The target is a DsrE family protein.

Target sequence: MSKKAKILWTTDNKETALLMVCLYAHNAILKGWMDEVEVLVWGASQRLITEDAEVRAKVEAMINDGVKVVACLKCADTMDITAPLQTCGIDVFYTGELLSSWINSGETILSV

Starting nanobody, numbered sequentially along the chain: EVQLVESGGGLVQAGGSLRLSCAASGFTFKDPTDYWYRQAPGKQRVVVASILNDGRIIYSNSVKGRFTISRDNAKNTVYLQMNSLKPEDTAVYYCARVEREGGIVERHWGQGTQVTVSS

The predicted pose of the binder on its target:
Amino acid sequence: MSKKAKILWTTDNKETALLMVCLYAHNAILKGWMDEVEVLVWGASQRLITEDAEVRAKVEAMINDGVKVVACLKCADTMDITAPLQTCGIDVFYTGELLSSWINSGETILSV
Amino acid sequence: EVQLVESGGGLVQAGGSLRLSCAASGFTFKDPTDYWYRQAPGKQRVVVASILNDGRIIYSNSVKGRFTISRDNAKNTVYLQMNSLKPEDTAVYYCARVEREGGIVERHWGQGTQVTVSS
Repeated sequence: MSKKAKILWTTDNKETALLMVCLYAHNAILKGWMDEVEVLVWGASQRLITEDAEVRAKVEAMINDGVKVVACLKCADTMDITAPLQTCGIDVFYTGELLSSWINSGETILSV
Repeated sequence: EVQLVESGGGLVQAGGSLRLSCAASGFTFKDPTDYWYRQAPGKQRVVVASILNDGRIIYSNSVKGRFTISRDNAKNTVYLQMNSLKPEDTAVYYCARVEREGGIVERHWGQGTQVTVSS
């Protein structure tokens, strides 16, 4: 049975992003705590990733190590940061149906 | 069953050109996002170019103006035309594809092709 972690990451607080979201998501995949880890970046968190080199480097490493990182295209276009988000390797698209799927399937969602 | 296979790498002198191909097979989801990454010795993979699911094309600053990504949907193949090559472009080049349908998001990687640019 596949173990999946679903994280909705909205916070632009750098300490929480690195010490909770990124720390958990990266270790969960590297240490085999979960078979899949998916992080949906929605809102101000997108700007944190594009503006902070330490956060950006961590997210890039997570993607390289198999964490699925996706982002809301509407937010990215509104903030005019779609290009730098995509250049981090984050998959940027309209994520409303994805989030709705998590909610409707009864998935446990970690919202930070 | 899902496969991405890169080809076209090799040794080239600085200033030269190469065209990489990424043949995709076994994919069933719609609206893929396609990437070219590269990994220089001792470094992690980084994005070079991408085609988003809405058709937008985005390049990293280090290759903008020199590299061109394209996609041939009939052949299910993604290309990277690399012109004005520099020694710092030396890397293993990987294609990656992200597919989405409903609540499923899948990322797949190719095996990589070596590009070496001599000075």

All structures, and all effects of substitutions on binding, are computed rather than measured.

## Variant 1: V98A

In the binder's CDR3, V98 rests against target D91. Shortening it to alanine is predicted to strengthen binding. A98 still touches D91, although binder T33 loses its hydrogen bond to that aspartate. A smaller side chain may leave the carboxylate more room and put less hydrocarbon beside its charge. V98A enters the parent sequence.

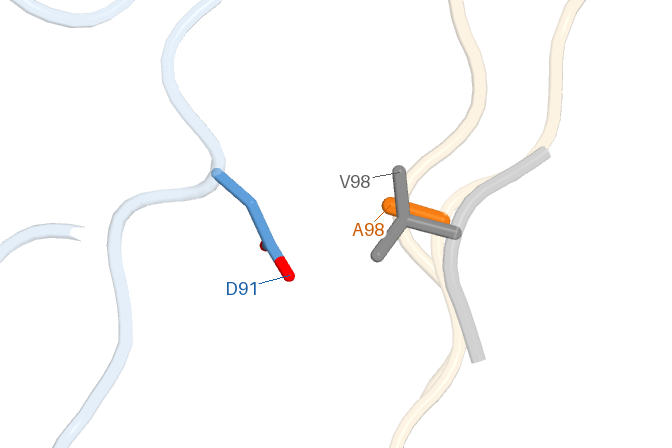
V98A beside target D91, with the old side chain gray, the new one orange and target residues blue. In every panel, a dashed line is a polar contact in that particular model; the text follows the consensus of the predictions, so the two can differ.

## Variant 2: Y35I

Y35 in CDR1 lies against target Q86 and G89, and hydrogen-bonds to Q86 and the backbone of I90. With isoleucine here, predicted affinity is far lower. The complex cannot be modelled reliably, probably because isoleucine has neither the reach of the aromatic ring nor a hydroxyl for those bonds. Y35 stays.

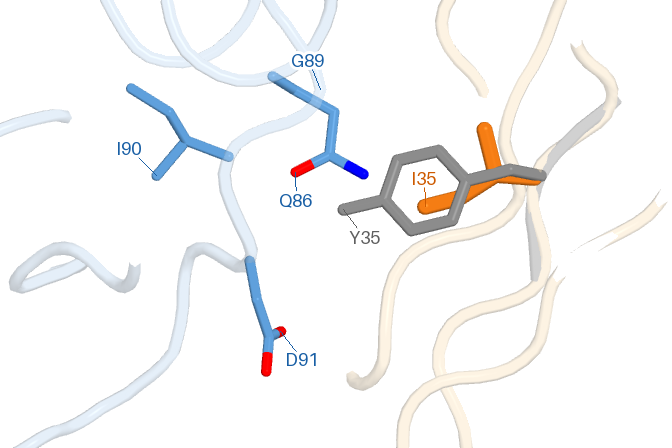
Y35I laid onto the parent pose, with target Q86, G89, I90 and D91.

## Variant 3: L52N

Asparagine replaces CDR2 residue L52, which packs against target Q86. The modelled interface improves. N52 keeps that contact, while elsewhere in the binder T33 regains its bond to target D91, Y35 bonds to the target's G89 backbone, and V105 meets target K68. Y35 gives up its contacts with Q86. An amide plausibly suits the polar glutamine better than leucine does, though the surrounding adjustments may also contribute. L52N is carried forward.

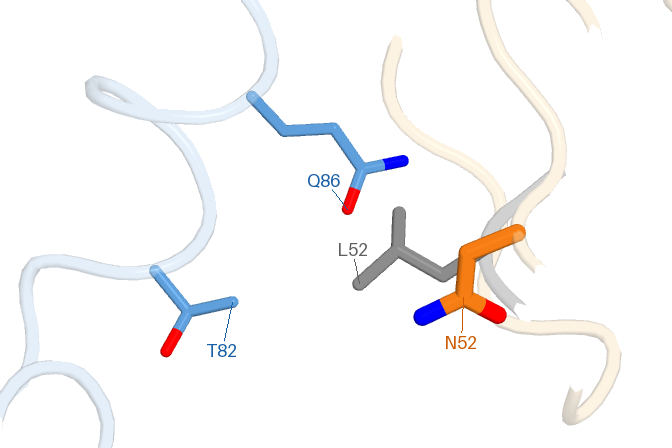
L52N with target T82 and Q86.

## Variant 4: A98T

The binder's A98, in contact with target D91, becomes threonine. This is predicted to weaken binding sharply. T98 and binder Y35 both form new hydrogen bonds to D91, but the aspartate loses its salt bridge with binder R100 and its bond to T33. Y35 also lets go of the target's G89 backbone. The larger side chain seems to disturb a network worth more than the bonds it adds, and alanine is retained.

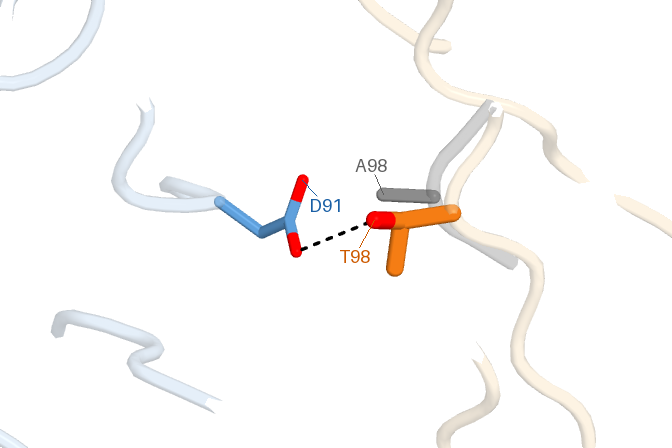
A98T next to target D91.

## Variant 5: R107V

R107 in CDR3 leans on target I63 and hydrogen-bonds to the backbone of G89. Valine at this position is predicted to be strongly deleterious, and no dependable binding geometry emerges. Arginine offers a long aliphatic stem ending in hydrogen-bond donors, a combination that a short nonpolar branch is unlikely to replace. The parent sequence keeps R107.

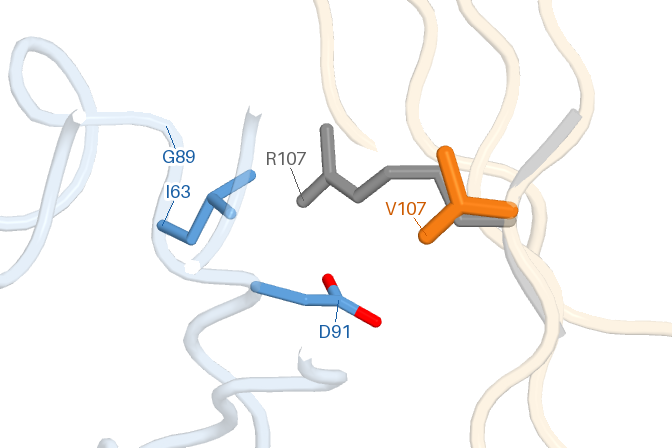
R107V superimposed on the parent pose, near target I63, G89 and D91.

## Variant 6: R56Y

This substitution puts tyrosine in place of CDR2 residue R56, the salt-bridge partner of D77 on a target helix. Predicted affinity falls steeply. The binder's placement becomes uncertain, which suggests that a neutral ring cannot stand in for a positive charge facing the aspartate. The variant is set aside.

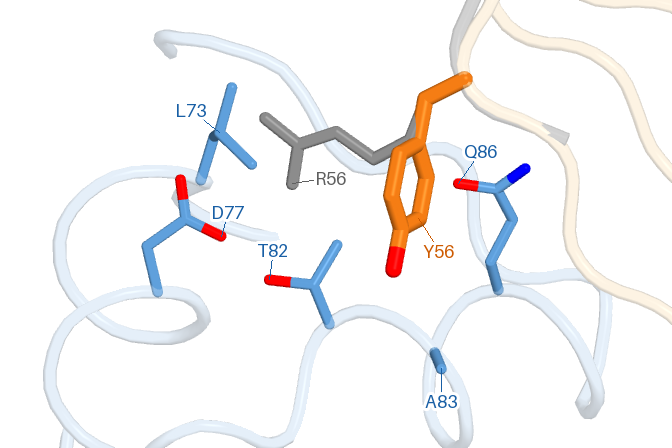
R56Y laid onto the parent pose, with target L73, D77, T82, A83 and Q86.

## Variant 7: G103A

G103 in CDR3 only grazes target L98 and S101, and alanine adds a single methyl group. The change is predicted to diminish binding greatly, leaving no trustworthy model of the complex. Such faint contacts do not explain the result. The loop may need a backbone conformation or a close approach that only glycine allows. G103 remains.

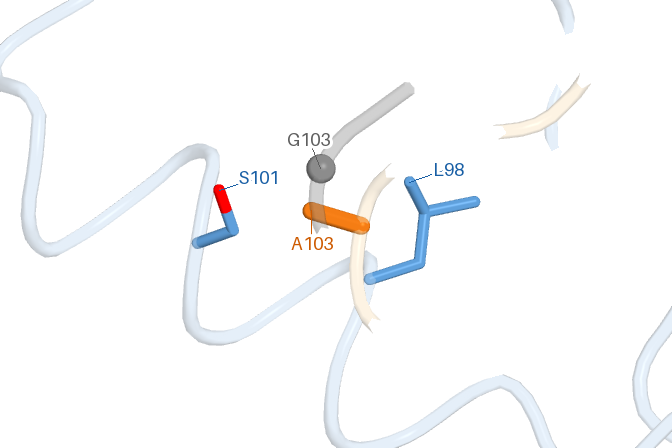
G103A with target L98 and S101.

## Variant 8: I58Q

CDR2 residue I58 sits against A83 and Q86 on a target helix. When it becomes glutamine, the modelled interface deteriorates severely, and the nanobody has no well-defined position. A longer, flexible side chain with a polar tip probably covers the small A83 less well than a compact, branched one. The substitution is dropped.

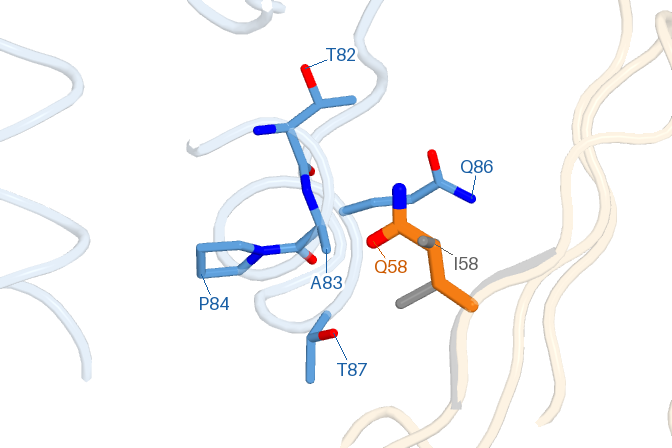
I58Q overlaid on the parent pose, with target T82, A83, P84, Q86 and T87.

## Variant 9: I58M

The same binder isoleucine, touching target A83 and Q86, now changes to methionine. Predicted affinity is much lower. M58 keeps A83 but contacts target P84 and T87 instead of Q86. Farther away, binder Y35 loses its bond to the target's G89 backbone, and framework R45 loses hydrogen bonds to target N64. Hydrophobicity alone appears insufficient, as the longer chain may shift the whole binder. The parent sequence is unchanged.

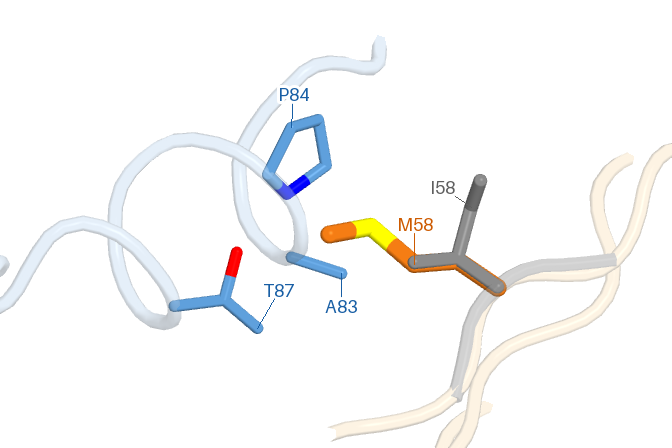
I58M with the parent binder laid onto the variant's pose, beside target A83, P84 and T87.

## Variant 10: E106Q

E106 in CDR3 forms a salt bridge with target K68 but also lies near the like charge of target E36. Glutamine preserves its shape while removing the charge. Binding is predicted to weaken substantially. Q106 makes only marginal contact with K68, so the attraction to the lysine apparently outweighs any repulsion from E36. Glutamate is kept.

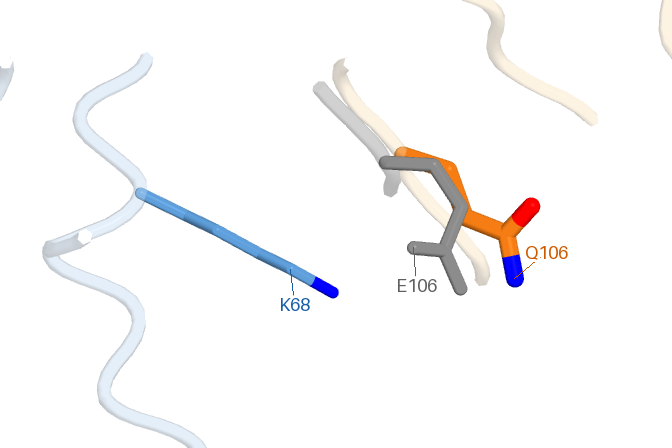
E106Q beside target K68.

## Variant 11: I58T

Threonine takes the place of binder I58, which contacts target A83 and Q86. This substitution is predicted to boost binding. T58 preserves both contacts and adds a hydrogen bond to target T87. Like isoleucine, and unlike glutamine or methionine, threonine branches at its beta carbon. That compact shape likely maintains the fit against the helix while presenting a hydroxyl to a polar neighbor. I58T joins V98A/L52N in the parent sequence.

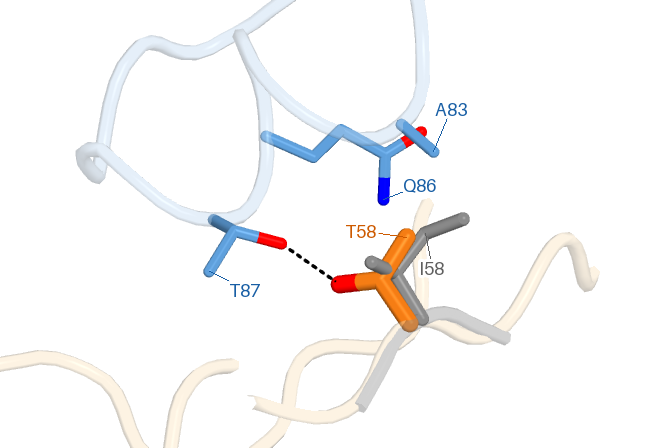
I58T with target A83, Q86 and T87.

## Variant 12: G103I

In the current parent, binder G103 brushes target K6, L98, S101 and W102. Introducing isoleucine is predicted to be highly deleterious, and the resulting complex is too uncertain to interpret. Nearby hydrophobic target residues do not make this a usable pocket. Together with the alanine result, this points to a need for glycine's flexibility or small size, so glycine stays.

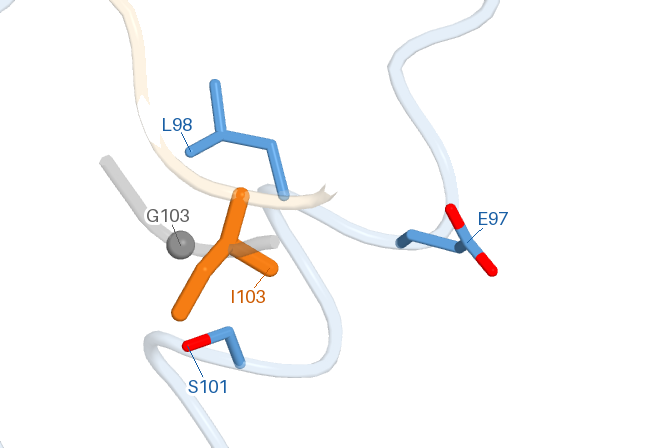
G103I near target E97, L98 and S101.

## Variant 13: R56W

Binder R56, still paired with target D77, is exchanged for tryptophan. The modelled interface deteriorates markedly, with no credible docking arrangement. As with tyrosine, aromatic surface does not seem to compensate for the missing salt bridge, and the rigid ring may also be hard to accommodate. Arginine is retained.

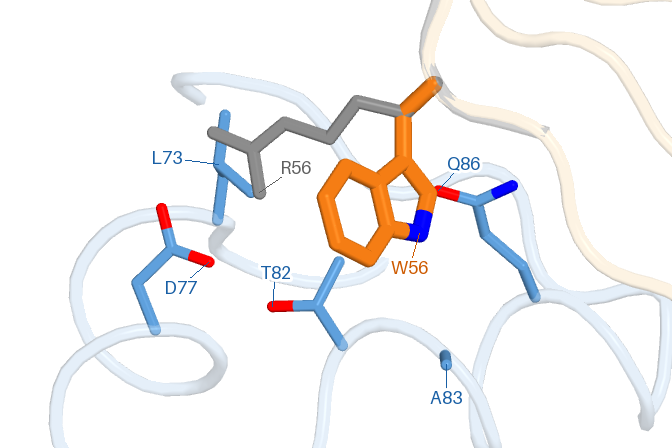
R56W superimposed on the parent pose, with target L73, D77, T82, A83 and Q86.

## Variant 14: Y59F

Y59 in CDR2 makes only glancing contact with target T87, and phenylalanine removes its hydroxyl. The substitution is predicted to be neutral. F59 touches T87 just as lightly, suggesting that the hydroxyl contributes little at this edge of the interface. With no clear advantage to the change, the parent sequence keeps Y59.

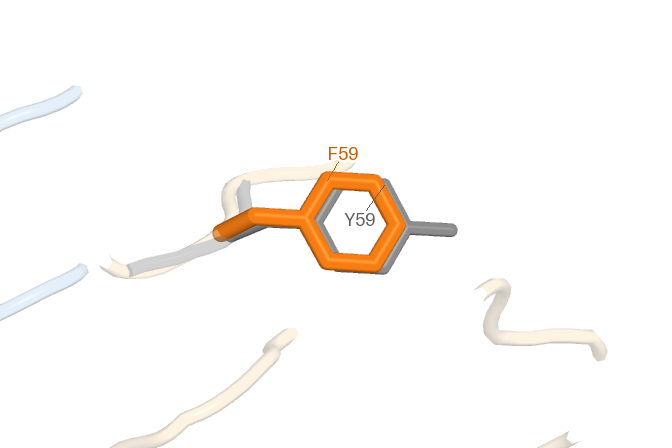
Y59F, with no target residue close enough to be drawn.

## Variant 15: S50Q

S50 in CDR2 hydrogen-bonds to target Q86. Lengthening it to glutamine gives a far lower predicted affinity, and the binding mode is left unresolved. Glutamine can also form hydrogen bonds, but its amide would probably overshoot or crowd a partner that serine already reaches. The variant is not taken forward.

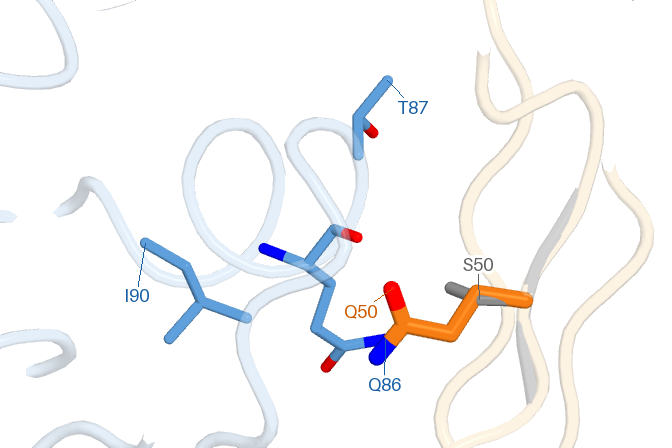
S50Q laid onto the parent pose, with target Q86, T87 and I90.

## Variant 16: N52S

Binder N52 now hydrogen-bonds to target Q86 as well as packing against it. Serine in its place is predicted to diminish binding drastically. No reliable interface is obtained. Since asparagine ranks above both leucine and serine, the position seems to need polarity together with enough length to reach Q86. N52 stays.

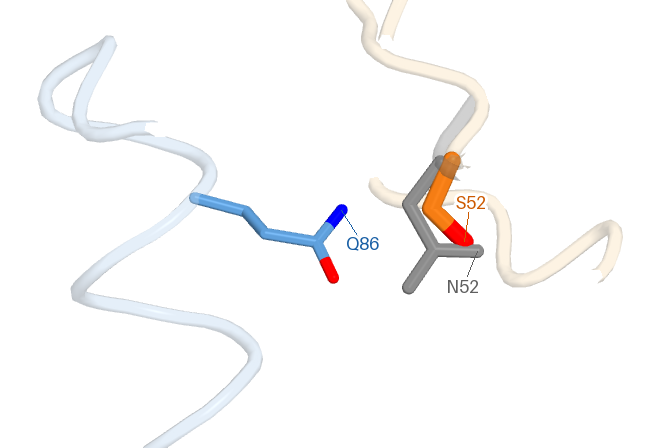
N52S overlaid on the parent pose, beside target Q86.

## Variant 17: E106L

Leucine replaces binder E106, the salt-bridge partner of target K68. The predicted loss of affinity is large, and the nanobody cannot be placed with any certainty. Both a polar and a nonpolar neutral replacement fare poorly here, which supports the inference that the negative charge itself matters. E106 remains in the parent sequence.

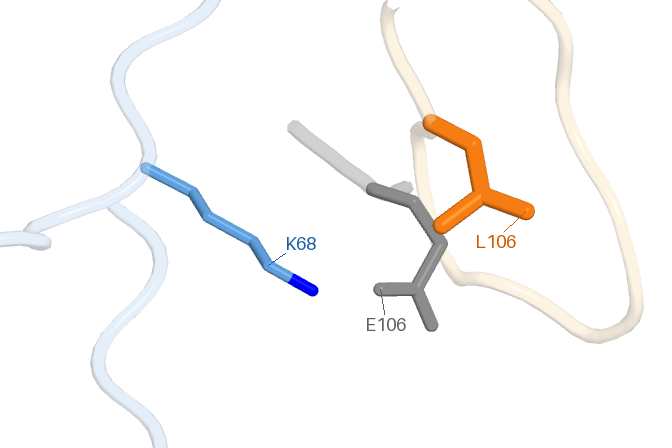
E106L with target K68.

## Variant 18: A98L

Binder A98, resting against target D91, is enlarged to leucine. The modelled interface deteriorates greatly. L98 still contacts D91, but binder Y35 loses its bonds to the target backbone at G89 and D91, and binder S50 loses its bond to target Q86. Alanine outranks valine, threonine and leucine, consistent with a tight space where extra bulk displaces other contacts. The substitution is rejected.

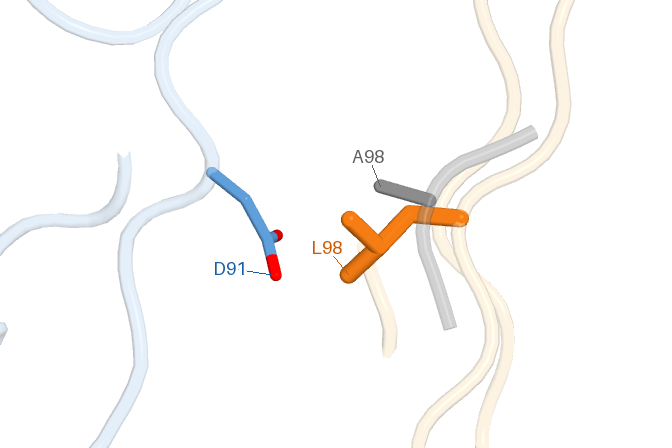
A98L next to target D91.

## The resulting design

The best design overall is V98A/L52N/I58T. Its interface is modelled with confidence, and its predicted binding is far stronger than that of the starting nanobody.

Final sequence: EVQLVESGGGLVQAGGSLRLSCAASGFTFKDPTDYWYRQAPGKQRVVVASINNDGRITYSNSVKGRFTISRDNAKNTVYLQMNSLKPEDTAVYYCARAEREGGIVERHWGQGTQVTVSS

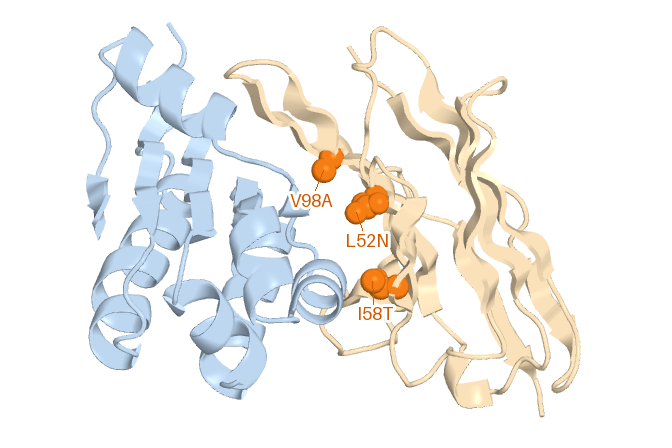
The final complex, with the target pale blue, the binder pale orange and the side chains that differ from the start as orange spheres.

## What the target wants

The predictions favor a closely fitted, largely polar surface facing the target stretch from Q86 to D91. In the binder's CDR2, that means a small hydroxyl at 50 and a short amide at 52 for target Q86, with a compact beta-branched residue at 58, preferably threonine for its bond to target T87. Binder Y35 supplies a ring and a hydroxyl that reach the target backbone from G89 to D91. Alanine at binder position 98 appears to leave room for T33 and R100 to engage target D91.

Around this center, the models favor complementary charges, with binder R56 facing target D77 and binder E106 facing target K68. They also prefer the long R107 side chain toward target I63 and G89, and glycine at binder position 103. The binder's Q44, R45, V47 and V105 make further contacts, but like T33 and R100 they are untested by substitution.

The changes to avoid, by these predictions, are neutralizing either tested salt bridge, adding bulk at binder positions 50, 98 or 103, placing a long flexible chain at 58, and shortening the side chains at 35, 52 or 107. An added hydrogen bond seems to help only when the existing network survives it.